Client: The target is a putative archaeal adenylate kinase, and the site mixes acidic and basic side chains with hydrophobic ones. How does a nanobody cover the greasy parts without stranding the charges?

Target: MFEGMIVICGTPGTGKTTLGRMLERENYEVIHLTDFVKSKKLYTCYDEEFGSYVIDEERMVENLLAKREKVEKPGKPLIVEGIGATLLPKKTVHLCIILTCDPAIIEKRLKGKGYPRMKIERNIEAENLSVILGDALEKFGEEQCVQIDTTDLTKEDLLEKVKKLIRRHLKT

Starting nanobody: EVKLVESGGGLVQPGGSLRLSCAASGSLVSNLRMGWYRQTPGKQRDLVADIRPDGSTNYGDSVKGRFTISRDNTKNTVYLQMNSLKPEDTAVYYCYGYRLDDGVYWGQGTQVTVSS

Predicted starting complex, target first:
Amino acid sequence: MFEGMIVICGTPGTGKTTLGRMLERENYEVIHLTDFVKSKKLYTCYDEEFGSYVIDEERMVENLLAKREKVEKPGKPLIVEGIGATLLPKKTVHLCIILTCDPAIIEKRLKGKGYPRMKIERNIEAENLSVILGDALEKFGEEQCVQIDTTDLTKEDLLEKVKKLIRRHLKT
Amino acid sequence: EVKLVESGGGLVQPGGSLRLSCAASGSLVSNLRMGWYRQTPGKQRDLVADIRPDGSTNYGDSVKGRFTISRDNTKNTVYLQMNSLKPEDTAVYYCYGYRLDDGVYWGQGTQVTVSS
Repeated sequence: MFEGMIVICGTPGTGKTTLGRMLERENYEVIHLTDFVKSKKLYTCYDEEFGSYVIDEERMVENLLAKREKVEKPGKPLIVEGIGATLLPKKTVHLCIILTCDPAIIEKRLKGKGYPRMKIERNIEAENLSVILGDALEKFGEEQCVQIDTTDLTKEDLLEKVKKLIRRHLKT
Repeated sequence: EVKLVESGGGLVQPGGSLRLSCAASGSLVSNLRMGWYRQTPGKQRDLVADIRPDGSTNYGDSVKGRFTISRDNTKNTVYLQMNSLKPEDTAVYYCYGYRLDDGVYWGQGTQVTVSS
């Protein structure tokens, strides 16, 4: 039995959302945090100027824990995917998986998604400096974190690696 | 788009103090993890300090005990109090922050020079 949620995070372009969708197809219960916040209206306001939400963190955590209670079964952890998952309290997270990737590959992927040049550049710099990885390690501690470099992994390789990790943590 | 504006840099003698400010536009600052990186010529940016929405802080080893990061949500501003400054603290200091669905943002940078 897991003692908390499993978190998948990483800089935009590292493959975290694709992995989350693949895990769903493998019958894991996955929450895509951005979609969850929007659909449950877990924000105090929407800022039209910035095109973004002000997250109601207390309500977000409350709703995630309620969802976990409804869906969690032996061998079936709740998985939360998103860059903001490091906002979750340490005690609610059993395992944090951090995806990293060669910045050149991230650049290619973000260009393919049509991101403006400035948005691409700021996130490449963040990956070069390991901002998301460092945040996760400081928040959850090395014992709760596993980094996976996705640079040379296919989507299928990544999926199988993550499934193996989850199974290993299930036995402990 | 989030706009981060740094201020408070300047020239100071070794042993002196400076206070940097980073003002974020809009009312969204209270939900941002924010902090500071610095860059010396010819090197990558290094983490100086950051503060999470819940108020918890993190510091780079070289500044721990000398620098203090704090947040004023009513002014949408994050501060870096830098005490006992050394020549090796000379750098451009960049404010940074990020959002749930948009990634990481960087300020333009402010120069801090500690001359011996």

Consultant: It needs apolar groups that fit and polar groups that find partners, on a largely helical surface. All structures and binding effects here are computed, and none is measured. Numbering runs sequentially along each chain, without an antibody scheme. Each round mutates the parent, the best nanobody so far.

Client: What happens on changing valine 104 to glutamine, in CDR3?

Consultant: It is predicted to be strongly deleterious. The valine rests against the target's Ala126, while its backbone hydrogen-bonds to Arg122 and Asn123. With glutamine, no reliable binding arrangement emerges. A longer, polar side chain probably suits that close fit poorly.

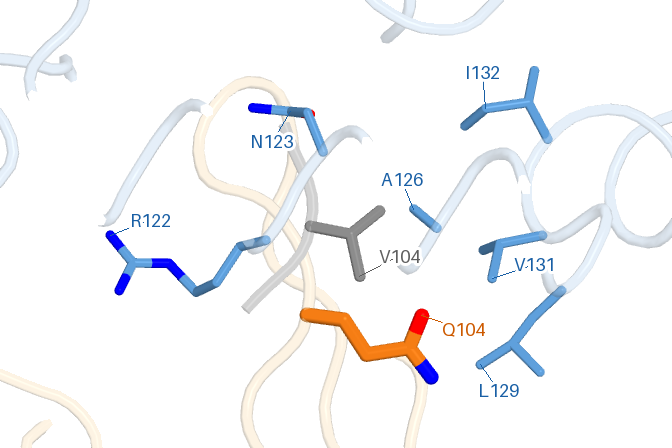
Valine 104 to glutamine near the target's Arg122, Asn123 and Ala126, with the old side chain gray, the new one orange and target residues blue. Here and below, any dashes link polar atoms that lie close in one sampled model; a bond that most other predictions lack is treated as absent in the text.

Client: What about proline 53 to phenylalanine with asparagine 58 to arginine, both in CDR2?

Consultant: This design is predicted to bind more tightly and becomes the parent. Phe53 keeps proline's contact with the target's Glu57 but loses Leu87, which the binder's Leu32 picks up. Arg58 lies against the target's Glu138, as asparagine did, and the binder's Arg33 gains a salt bridge to that glutamate. Positive charge may suit this acidic spot, but neither mutation can be credited separately.

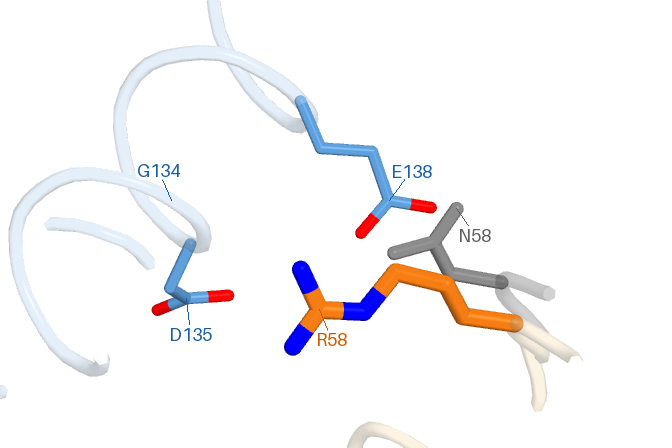
Asparagine 58 to arginine, with the target's Gly134, Asp135 and Glu138.

Client: And aspartate 102 to serine, in CDR3?

Consultant: That is predicted to be neutral, so the parent stays. The aspartate forms salt bridges with the target's Lys119 and Arg122, which serine only grazes. The nanobody shifts, bringing its Leu28 against the target's Cys45 and Asp47 and its Tyr98 against Ala126. Those gains may offset the lost charge pairing.

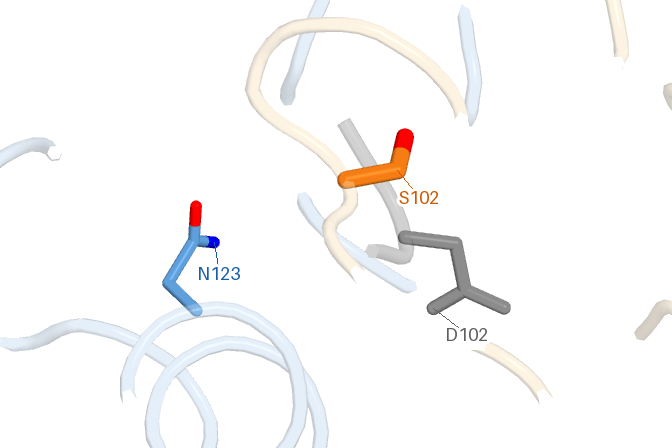
Aspartate 102 to serine beside the target's Asn123, with the old binder overlaid on the new pose.

Client: How does arginine 99 to leucine fare, in the same loop?

Consultant: Predicted binding is essentially unchanged, and the mutation is dropped. Arginine only brushes the target's Ile83, and leucine makes similarly faint contact there and with Arg122. Neither appears to contribute much in this pose.

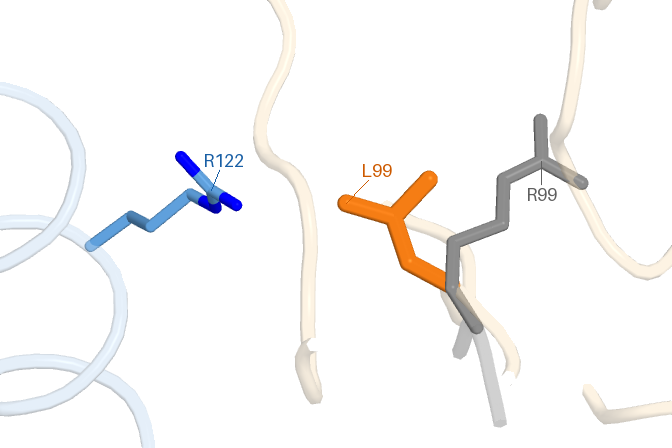
Arginine 99 to leucine, with the target's Arg122.

Client: Suppose we change aspartate 102 to valine?

Consultant: Valine is predicted to be beneficial and is carried forward. The salt bridges go and the nanobody shifts much as it does with serine. Valine, however, also settles against the target's Phe50, and its backbone hydrogen-bonds to Asn123. Since serine brings the shift without the benefit, these local contacts are the likely difference.

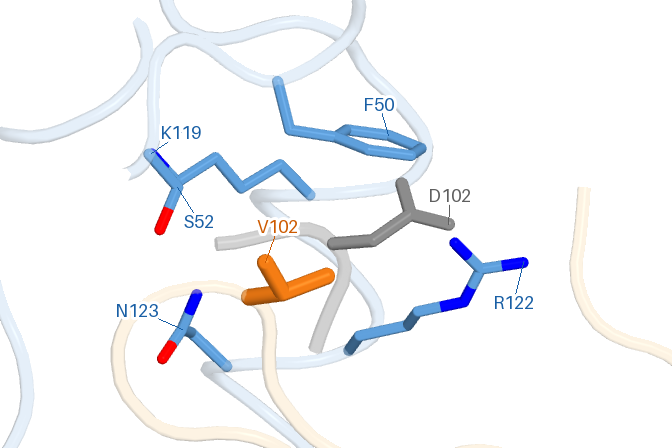
Valine replacing aspartate 102 near the target's Phe50, Lys119 and Asn123, with the old binder overlaid on the new pose.

Client: What does arginine 33 to tyrosine do in CDR1?

Consultant: It is predicted to tighten binding, giving a new parent. Arginine's salt bridge to the target's Asp135 becomes a hydrogen bond, with tyrosine also lying against that residue. The binder's Leu28 gains the target's Val54, and its Tyr98 gains Ile132. Tyrosine plausibly satisfies the carboxylate while offering a broader surface for packing.

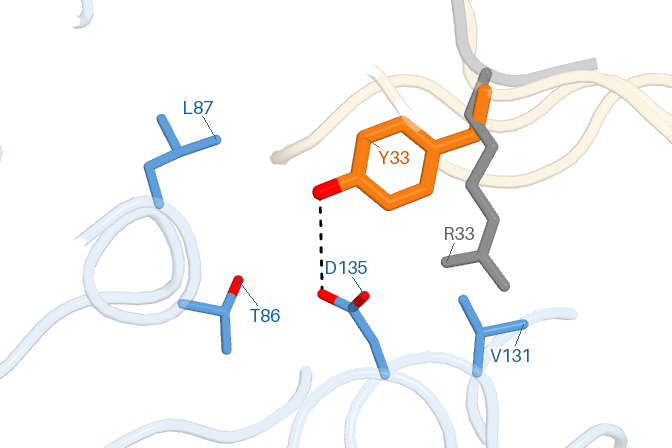
Arginine 33 to tyrosine, with the target's Leu87, Val131 and Asp135.

Client: And threonine 57 to isoleucine, in CDR2?

Consultant: The prediction is neutral, and threonine stays. Both side chains hardly reach the target's Glu138, so the extra hydrophobicity seems to have nothing to cover.

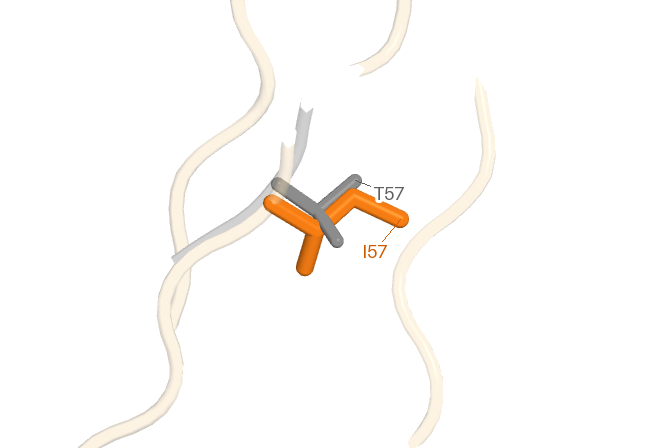
Threonine 57 to isoleucine, with no target residue near enough to draw.

Client: What comes of valine 104 to tyrosine?

Consultant: The variant is predicted to bind far more weakly and is discarded. Valine now nestles against the target's Glu125, Ala126 and Leu129, with a hydrogen bond between its backbone and that of Arg122. Tyrosine yields no dependable pose. I infer that the ring is too bulky to let the loop lie so close to the helix.

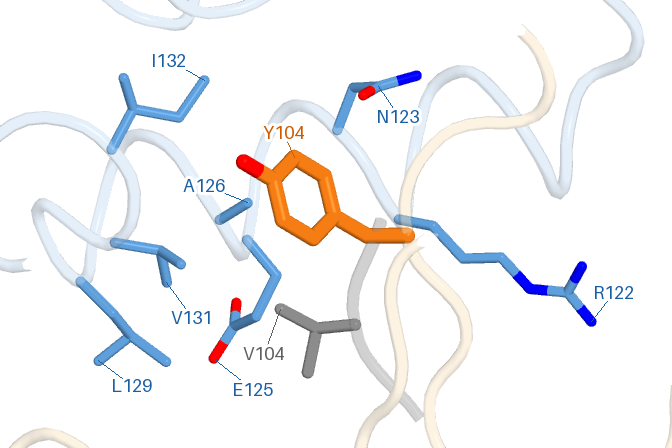
Valine 104 to tyrosine, with the target's Arg122, Glu125, Ala126 and Leu129.

Client: How about leucine 100 to phenylalanine, in CDR3?

Consultant: It is predicted to be neutral, so leucine remains. Leucine touches the target's Leu87, and phenylalanine extends to Ile83, Gly84 and Ile132 as well. The ring evidently fits this hydrophobic patch, and the contacts do not explain why it brings no gain.

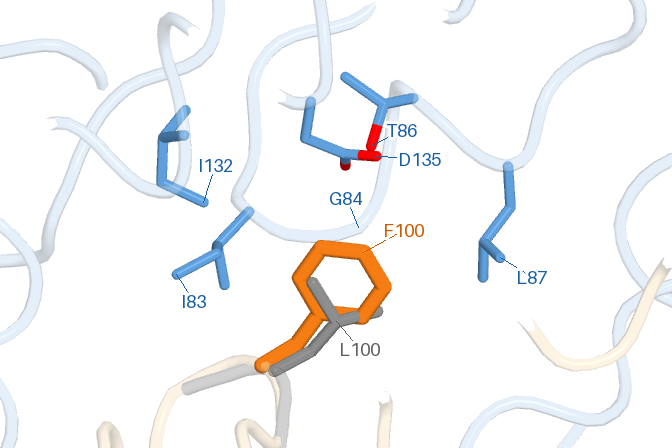
Leucine 100 to phenylalanine among the target's Ile83, Gly84, Leu87 and Ile132.

Client: What if we pair asparagine 31 to isoleucine, in CDR1, with tyrosine 98 to aspartate, in CDR3?

Consultant: Together they are predicted to be highly deleterious, and the parent stands. Position 31 loses its contact with the target's Val54. Tyr98 covers the target's Ala126, Val131 and Ile132, whereas aspartate pairs with Arg122 in a different pose. Uncovering that apolar patch is a plausible cost, although this round cannot separate the mutations.

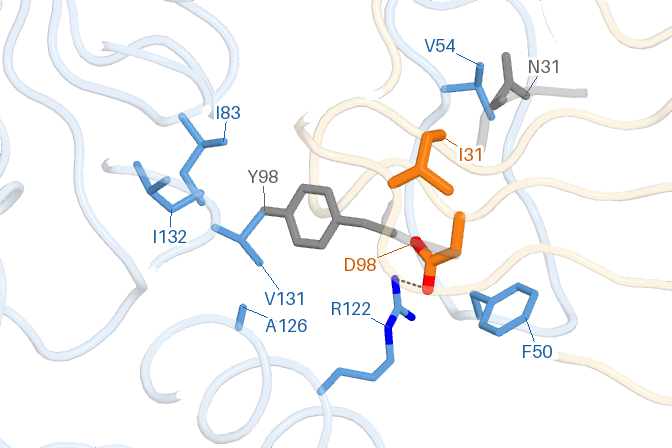
Tyrosine 98 to aspartate and asparagine 31 to isoleucine, with the target's Val54, Arg122, Ala126, Val131 and Ile132.

Client: And glycine 103 to leucine with tyrosine 105 to glutamine, both in CDR3?

Consultant: Much weaker binding is predicted, so neither is kept. Leu103 presses on the target's Arg122, which glycine only skims, but Gln105 largely gives up tyrosine's contact with it. The binder's Glu1 also loses its salt bridge to that arginine, and its Asp101 loses contact with the target's Ser52. The loop may need glycine's flexibility, tyrosine's ring or both.

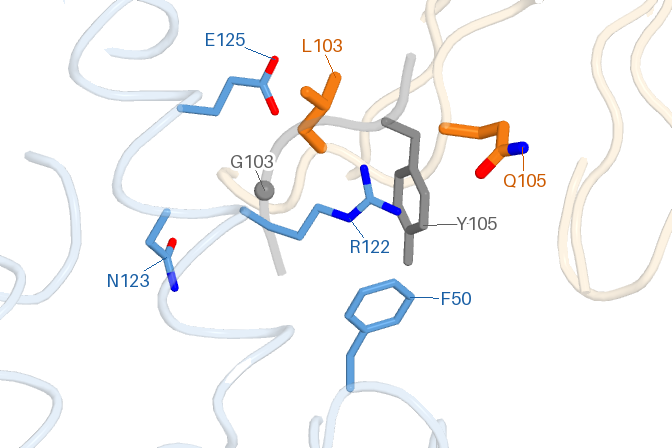
Glycine 103 to leucine and tyrosine 105 to glutamine, with the target's Phe50, Arg122 and Asn123.

Client: What about serine 56 to tyrosine with threonine 57 to isoleucine, in CDR2?

Consultant: The pair is predicted to be beneficial, and both enter the parent. Ser56 has no lasting contact, while tyrosine reaches the target's Lys139, whose long side chain suits an aromatic neighbor. Ile57 still only skims the target's Glu138 and is neutral alone, which points to tyrosine. The gain comes despite the binder's Asp54 approaching the target's similarly charged Glu57.

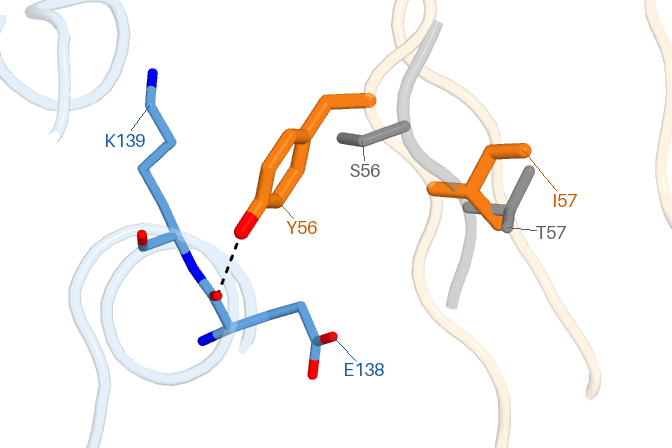
Serine 56 to tyrosine and threonine 57 to isoleucine, with the target's Glu138 and Lys139.

Client: How do asparagine 31 to phenylalanine and valine 104 to isoleucine do together?

Consultant: They are predicted to be neutral and are not adopted. Phe31 loses asparagine's contact with the target's Val54. Ile104 preserves the backbone bond to the target's Arg122 and the contacts with Glu125 and Ala126, though not Leu129. Nearby, CDR1 trades some contacts for others. Position 104 apparently tolerates a similar branched, apolar residue.

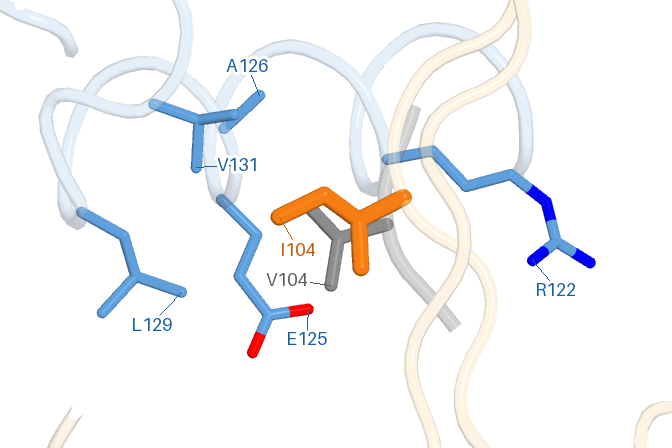
Valine 104 to isoleucine, with the target's Arg122, Glu125, Ala126 and Leu129.

Client: And glycine 103 to histidine with valine 104 to aspartate?

Consultant: This is predicted to be severely deleterious, leaving the parent in place. Glycine's light touch and valine's close fit on the helix give way to a complex with no trustworthy pose. Aspartate would put negative charge on an apolar spot beside the target's Glu125, and histidine may crowd the loop. Either could be responsible.

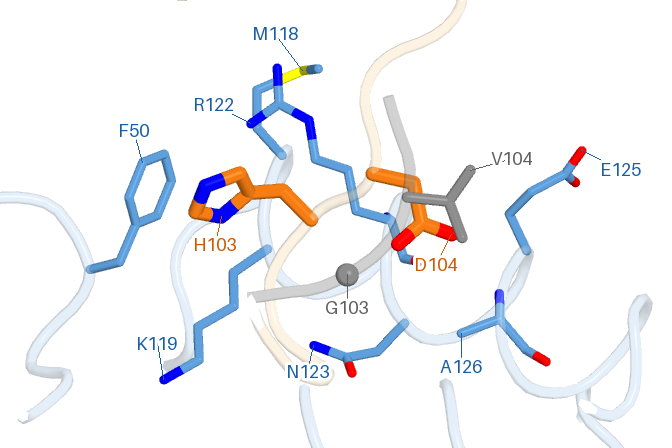
Valine 104 to aspartate and glycine 103 to histidine, overlaid on the parent's pose near the target's Arg122, Glu125 and Ala126.

Client: What follows from tyrosine 56 to serine with valine 102 to alanine?

Consultant: The design is predicted to bind much more weakly and is set aside. Ser56 loses the target's Lys139. Ala102 still touches the target's Phe50 but lacks the backbone bond to Asn123. The binder's Arg52 also loses its hydrogen bond to the target's Thr86 backbone. Shrinking both side chains probably loosens both loops.

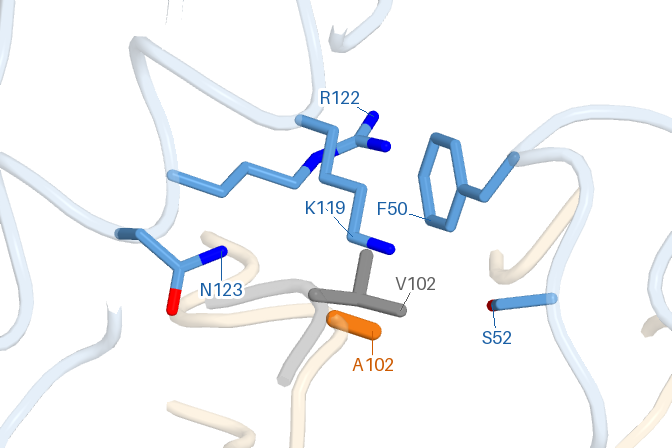
Valine 102 to alanine, with the target's Phe50, Ser52 and Asn123.

Client: Which design is best overall?

Consultant: The current parent, predicted to bind far more tightly than the start, with a confidently modelled interface. It carries the mutations to Tyr33, Phe53, Tyr56, Ile57, Arg58 and Val102.

Final nanobody: EVKLVESGGGLVQPGGSLRLSCAASGSLVSNLYMGWYRQTPGKQRDLVADIRFDGYIRYGDSVKGRFTISRDNTKNTVYLQMNSLKPEDTAVYYCYGYRLDVGVYWGQGTQVTVSS

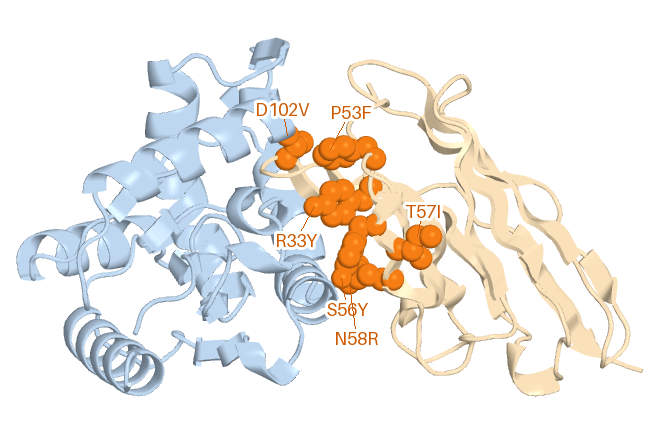
The whole final complex, with the target pale blue, the binder pale orange and side chains that differ from the start as orange spheres.

Client: So what does this target want from a binder?

Consultant: The predictions favor a CDR3 lying close along the target's helix around Arg122 to Leu129. That means a compact, branched, apolar residue at binder position 104, valine at 102 against the target's Phe50, and probably tyrosine at 98 over Val131 and Ile132. Leucine or phenylalanine serves at 100. Outside CDR3, they favor tyrosine at 33 for the target's Asp135, tyrosine at 56 for Lys139, and Phe53 with Arg58 as a pair.

They disfavor polar or aromatic residues at binder position 104 and, less certainly, replacing its Gly103, Tyr98 or Tyr105. Salt bridges need not be preserved at all costs: at 33 and 102, uncharged side chains that combine packing with a hydrogen bond are predicted to do better.